The starting design is a nanobody (VHH) modelled against a quercetin dioxygenase-like cupin family protein from Actinomycetes. All structures and binding outcomes here are computed predictions, and none comes from an assay.

Target: MDKKSLTAVARQQLKLAATATSGRSSQTLYGGHTHSLRQTVIALTAGQSLAEHENPGEATLQVLTGTLTVISGVNEWKGSPGDLLVVPAARHSVKAIDDVVFLLTVAK

Starting binder: EVQLVESGGGLVQPGRSLTLSCAASGFTFDDSYSGWYRQAPGKQRELVAAILFEYTDYADSVKGRFTISRDNAKNSIYLQMNSLRPEDTALYYCAADYATSARTYWGQGTQVTVSS

The two are predicted to dock like this:
């Protein structure tokens, strides 16, 4: 059975992030490097970030709980629970405004 | 330019151990979804182990025998392979992408051969 509750996963990942040395946790729910699709849940404690990188393909970010910002150059896009953000192709970073959990969907 | 370079492969007898290394240049493992894959002749490339932050995942066939790890200071990931079996014989690849990126980078592979 391949059913996952995103609500339950988000709650678990927040707890794991809170006790992690990096303040970050993750769970890949589907796919990997050889699949056409990868879906990964990431939790970041407030102030933590994903470092700046380009995205030459297609990816989206769905905010499950908490708030974050996606930063690319001088542009910023805030995400709140229920928001879906399209990840920019240009160099971008992600920063937790407060403790946040989001679902990344990456098409390869 | 991103390069992932595997090393540590070789010919070993069953029951022995090897450690594979993958060093990156132009890429940082700290916040990347990365891992080890293997491909035996005539078979499809398959996941061996993956790591993102503190999360690891393993193929069932290697659980308890193989351990993936990351050393941020050396910008490398490793695969510790214990209790090697002939069915572990394969070309082993390092793969990585940034968590928010569709681009996957692959190494050239390092051969592991387990035979008497």

Numbering runs sequentially along each chain, without an antibody scheme. The binder's CDR2 lies against target R24 to S26, its CDR3 reaches target R38, H92 and K108, and its Y33, Y37 and W106 gather around target H33. Replacements are always made in the template, the best binder so far.

Problem 1. Binder Y55, in CDR2, rests against target S26. What does Y55S do?

Solution. The design is superior by the score and becomes the template. Serine keeps the contact and adds a hydrogen bond to the backbone of target S26, so a small polar group probably suits this strand better than a ring.

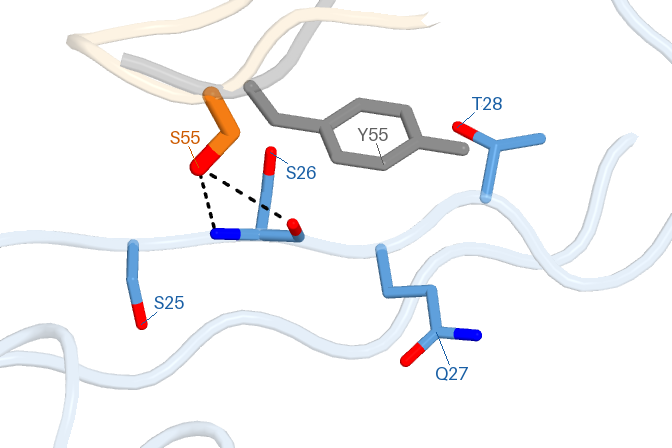
Y55S beside target S26 and T28, with the old side chain gray, the new one orange and target residues blue. Throughout, dashed lines are the polar contacts of just the one model drawn; the text counts only contacts that most of the models share.

Problem 2. Binder F53, in CDR2, covers target R24 to S26, I42 and L50. In CDR3, Y98 touches target H53, while T100 hydrogen-bonds to target H53 and H92. How do F53E, Y98F and T100L fare together?

Solution. By the score, the design is far inferior. It has no reliable pose, so contacts cannot explain the result, though a charge on a partly hydrophobic patch is a plausible cause.

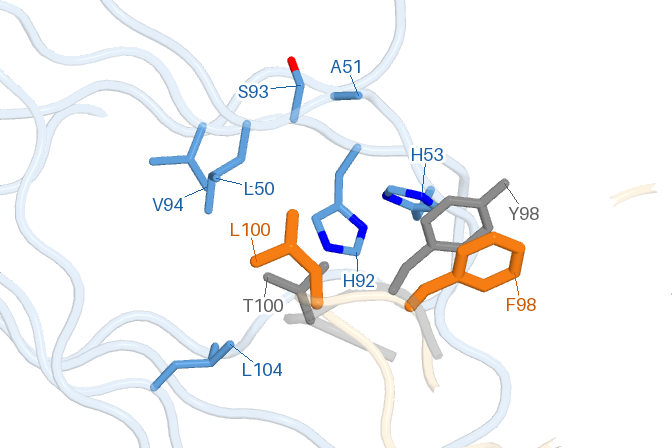
T100L and Y98F near target H53, H92 and L104.

Problem 3. In CDR3, D97 forms salt bridges with target R38 and K108, and T104 touches target H33 and hydrogen-bonds to K108. What follows from D97S with T104D?

Solution. This pair is superior by the score and is carried forward. S97 hydrogen-bonds to target R38, while D104 takes over the salt bridge to target K108. The acid may be better placed there, although neither replacement is tested alone.

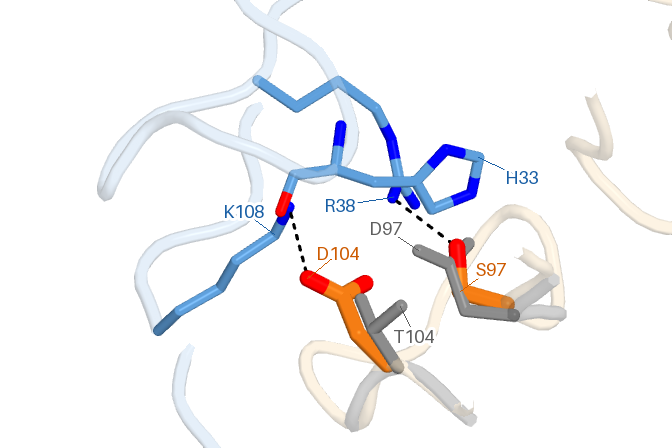
T104D and D97S with target H33, R38 and K108.

Problem 4. Binder Y98 lays its ring on target H53 and bonds to target R38 through its backbone. What happens with Y98G?

Solution. The score is about level, and the template stays. The ring contact goes while the backbone bond survives, suggesting that the side chain contributes little.

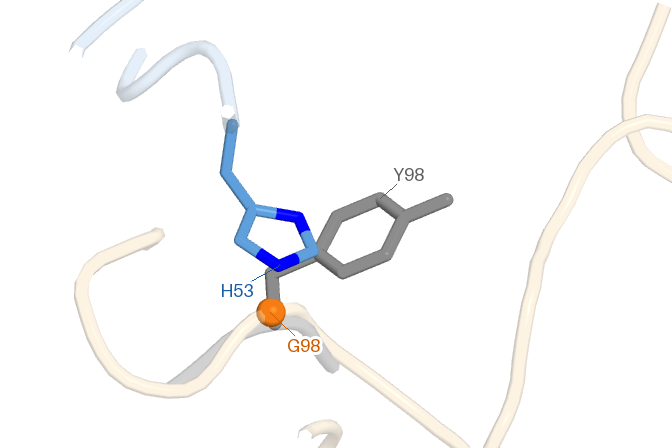
Y98G beside target H53.

Problem 5. Binder E54, in CDR2, hydrogen-bonds to the side chain and backbone of target S22. How does E54L compare?

Solution. It is inferior by the score. Leucine only grazes target T21, and its inability to accept hydrogen bonds from this loop is the likely cost.

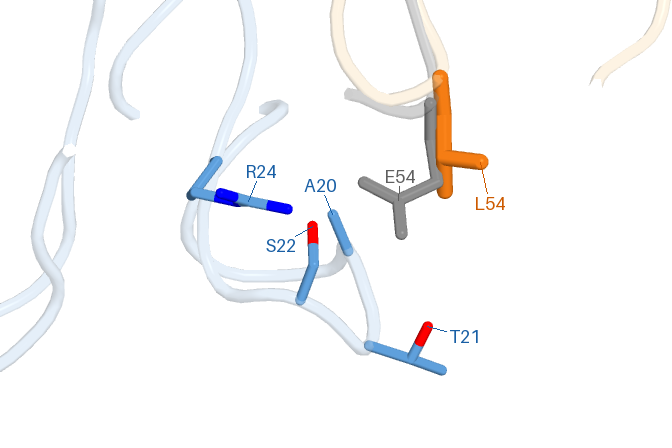
E54L near target T21 and S22.

Problem 6. Binder G35, in CDR1, scarcely reaches target H33. What if G35T accompanies E54L, which again replaces the partner of target S22?

Solution. The combination is inferior to the template by the score. T35 finds no lasting contact, L54 merely brushes target A20, and binder Y37 loses a hydrogen bond to target H33. E54L could account for the decline by itself.

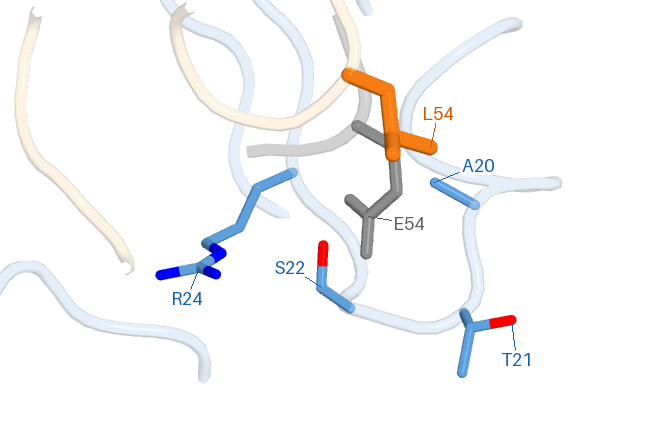
E54L alongside target A20, T21 and S22.

Problem 7. Binder S101, in CDR3, hydrogen-bonds to target R38 and the backbone of target E54. What comes of S101D together with G35N, at the fringe of target H33?

Solution. The result is inferior by the score. D101 touches target P56 but makes neither bond, and N35 has no stable partner. Binder Y37 again loses a bond to target H33, hinting that a side chain at position 35 disturbs its surroundings.

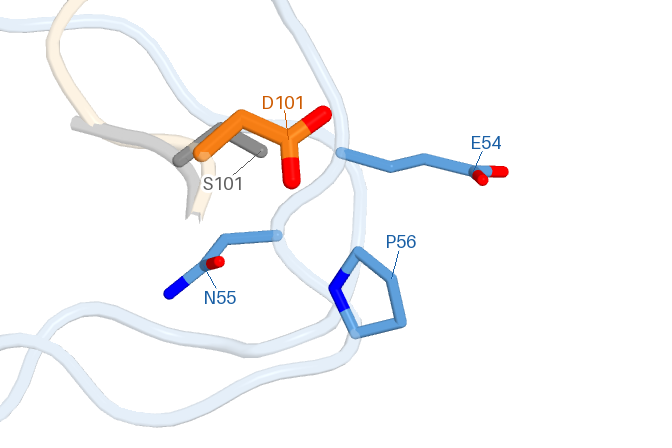
S101D near target E54, N55 and P56.

Problem 8. Binder F53 sits on the patch around target I42, while binder S97 and S101 both bond to target R38. How do F53Y, S97H and S101V perform?

Solution. They give a design far inferior by the score. No dependable pose emerges, so crowding by the larger side chains is only a guess.

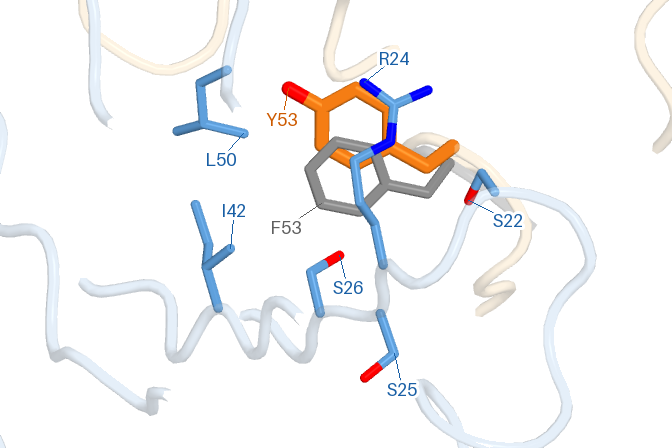
F53Y among target R24, S26, I42 and L50.

Problem 9. Binder A96, in CDR3, makes only glancing contact with target H33. What is the effect of A96R?

Solution. Arginine proves inferior by the score. It too hardly touches target H33, while the salt bridge to target R24 passes from binder D30 to D31. These contacts offer no clear explanation.

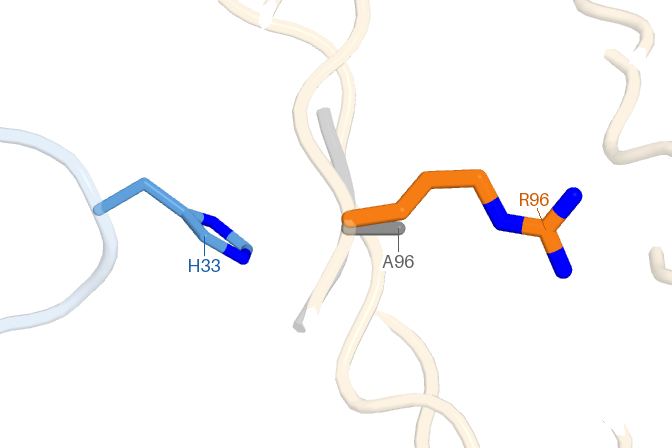
A96R beside target H33.

Problem 10. Binder F53 spans target R24 to S26, I42 and L50. What does F53L do alone?

Solution. By the score, this design is inferior. Leucine retains target R24 and S25 but loses S26, I42 and L50. The broad phenyl ring seems necessary to cover the whole patch.

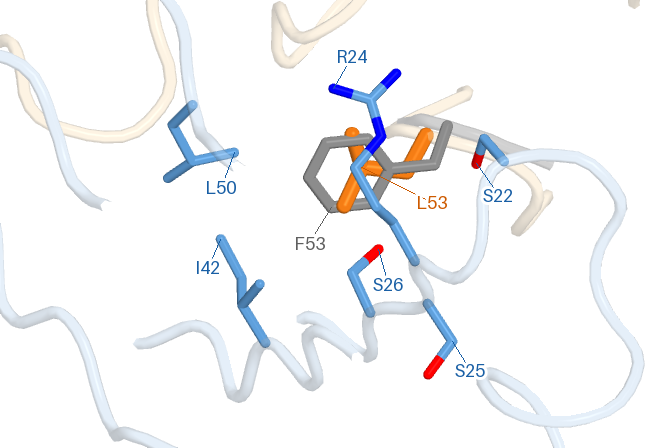
F53L with target R24, S25, I42 and L50.

Problem 11. Binder Y33, in CDR1, lies against target T28, G32, H33 and R38, and binder E54 holds target S22. Where do Y33R and E54R lead?

Solution. The design is inferior by a wide margin in the score. R33 bonds to target T28 but leaves G32 and H33, and R54 trades target S22 for bonds to L16 and T19. The lost contacts, and a positive charge beside target R38, probably outweigh the new bonds.

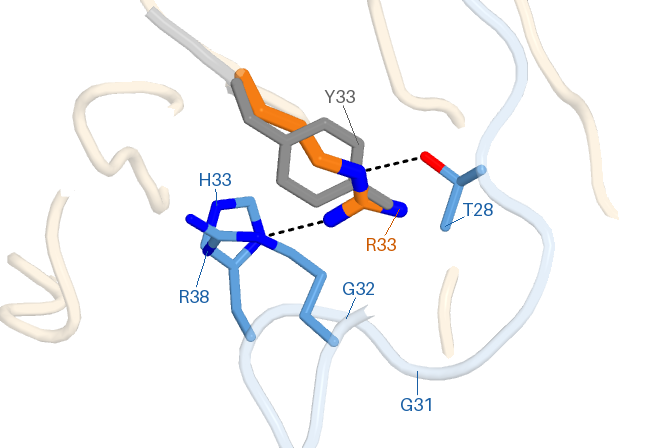
Y33R near target T28, G32, H33 and R38.

Problem 12. In CDR3, the backbone of A99 bonds to target R38, while T100 bonds to target H92 and touches L104. How do A99M and T100Q fare?

Solution. Together they are inferior by the score. M99 gains packing against target T40, I42 and L104, but Q100 exchanges the bond to target H92 for one to the A51 backbone. Binder L52 also loses target I42, so the longer side chains may displace useful contacts.

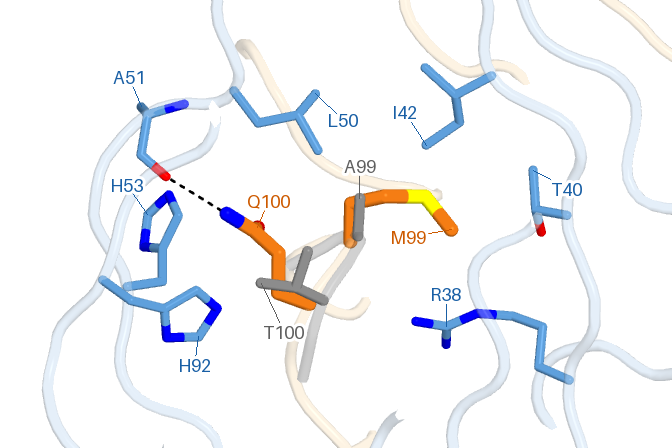
T100Q and A99M among target T40, I42, A51 and H92.

Problem 13. Binder A99 engages target R38 through its backbone alone. What does A99D bring?

Solution. The replacement is inferior by the score. Aspartate keeps that bond, touches target L50 and bonds to H53, but the cost of burying a charge near hydrophobic residues may exceed the gain.

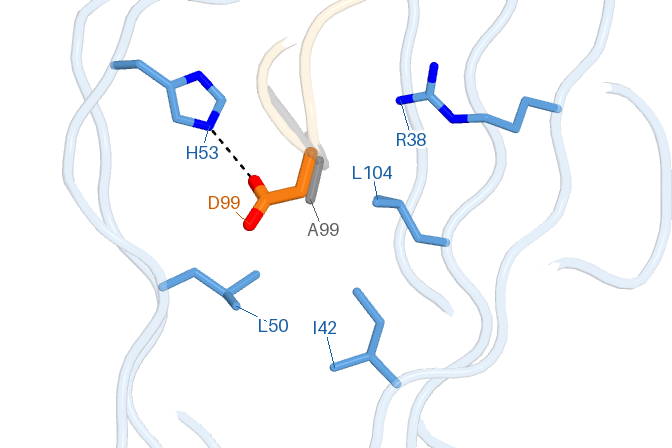
A99D near target R38, L50 and H53.

Problem 14. Binder F53 covers the patch around target I42, and binder S97 bonds to target R38. What results from F53Y with S97G?

Solution. By the score, the pair is far inferior. Y53 touches the same residues as phenylalanine, but G97 loses the bond to target R38, as does binder S101, and binder E54 loses a bond to target S22. Either the added hydroxyl or a looser CDR3 could be responsible.

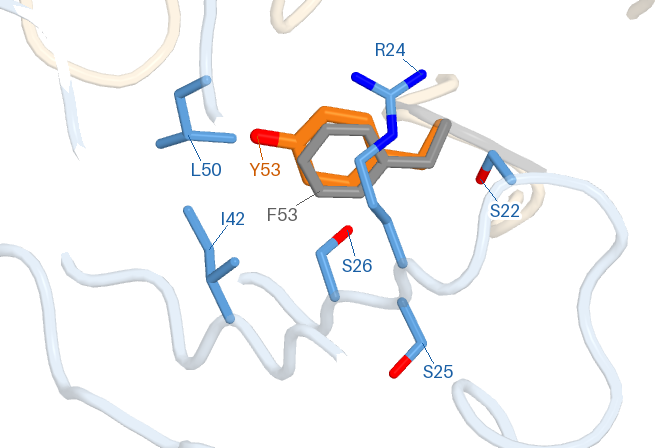
F53Y beside target S22, R24, I42 and L50.

Problem 15. Binder L52, in CDR2, touches target S26 and I42. Binder Y98 and A99 bond to target R38 through their backbones, with Y98 also on target H53. What do L52M, Y98G and A99I do?

Solution. This design is superior by the score and becomes the template. M52 adds target T40, I99 adds target L50, and both backbone bonds persist. Since Y98G alone was neutral, fuller hydrophobic packing is the likely reason, though credit cannot be assigned to one replacement.

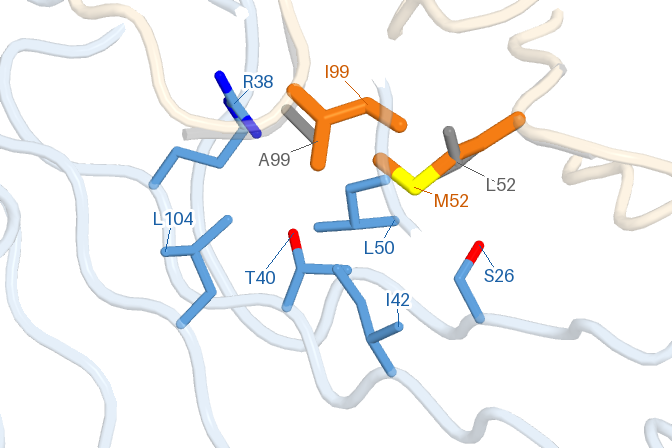
A99I and L52M with target S26, T40, I42 and L50.

Problem 16. Binder Y33 contacts target G32, H33 and R38, binder G98 bonds to target R38, and binder R103, in CDR3, leans on target P56. How do Y33F, G98A and R103K compare?

Solution. The score is essentially unchanged, so the template is kept. F33 and K103 preserve their predecessors' contacts, while A98 touches target H53 in place of the R38 bond. The tyrosine hydroxyl appears dispensable.

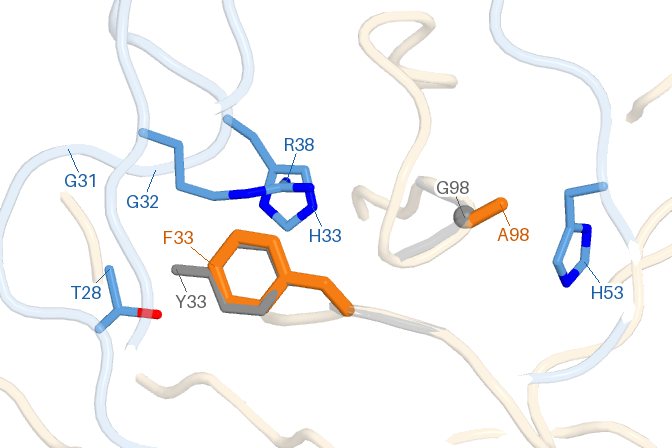
Y33F and G98A near target G32, H33, R38 and H53.

Problem 17. Binder D31, in CDR1, pairs with target R24, binder E54 bonds to target S22, and binder D104 pairs with target K108. What follows from D31N, E54R and D104T?

Solution. The design is far inferior by the score. Both salt bridges disappear, although N31 still hydrogen-bonds to target R24, and R54 has no consistent contact. Losing charge complementarity probably matters, but the individual shares are unknown.

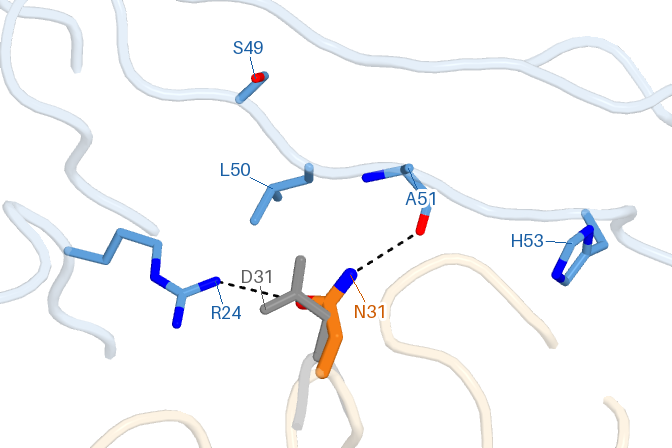
D31N beside target R24, A51 and H53.

The best design overall comes from Problem 15 and carries L52M, Y55S, D97S, Y98G, A99I and T104D. It is far superior to the start by the score, and its interface is predicted with confidence.

Final binder: EVQLVESGGGLVQPGRSLTLSCAASGFTFDDSYSGWYRQAPGKQRELVAAIMFESTDYADSVKGRFTISRDNAKNSIYLQMNSLRPEDTALYYCAASGITSARDYWGQGTQVTVSS

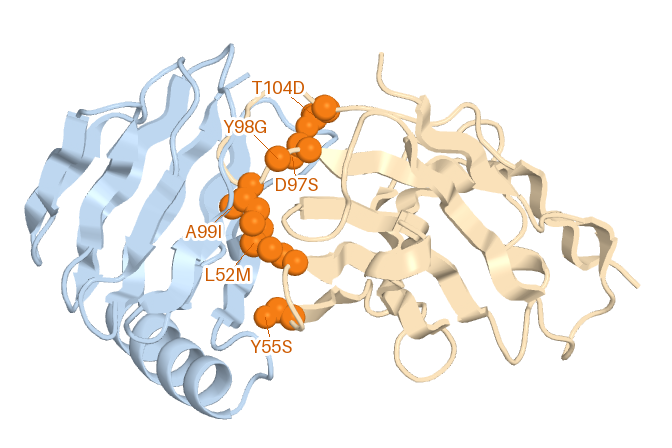
The final complex, with the target pale blue, the binder pale orange and side chains that differ from the start as orange spheres.

Against this target, the predictions favor a hydrophobic centre of binder M52, F53 and I99 over target T40, I42 and L50, with phenylalanine preferred at 53. They also favor aromatic binder residues around target H33: tyrosine or phenylalanine at 33, alongside Y37 and W106, which were never varied.

Around these contacts, the favored binder has acids at 31, 54 and 104, facing target R24, S22 and K108 respectively. Small hydroxyl residues at binder 55, 97, 100 and 101 supply hydrogen bonds to target S26, R38, H92 and E54, while binder position 98 needs no side chain. The predictions disfavor leucine at binder 53 or 54, arginine at 96 and aspartate at 99. On the weaker evidence of combined replacements, they also discourage arginine at 33 or 54 and larger side chains at 35, 100 and 101.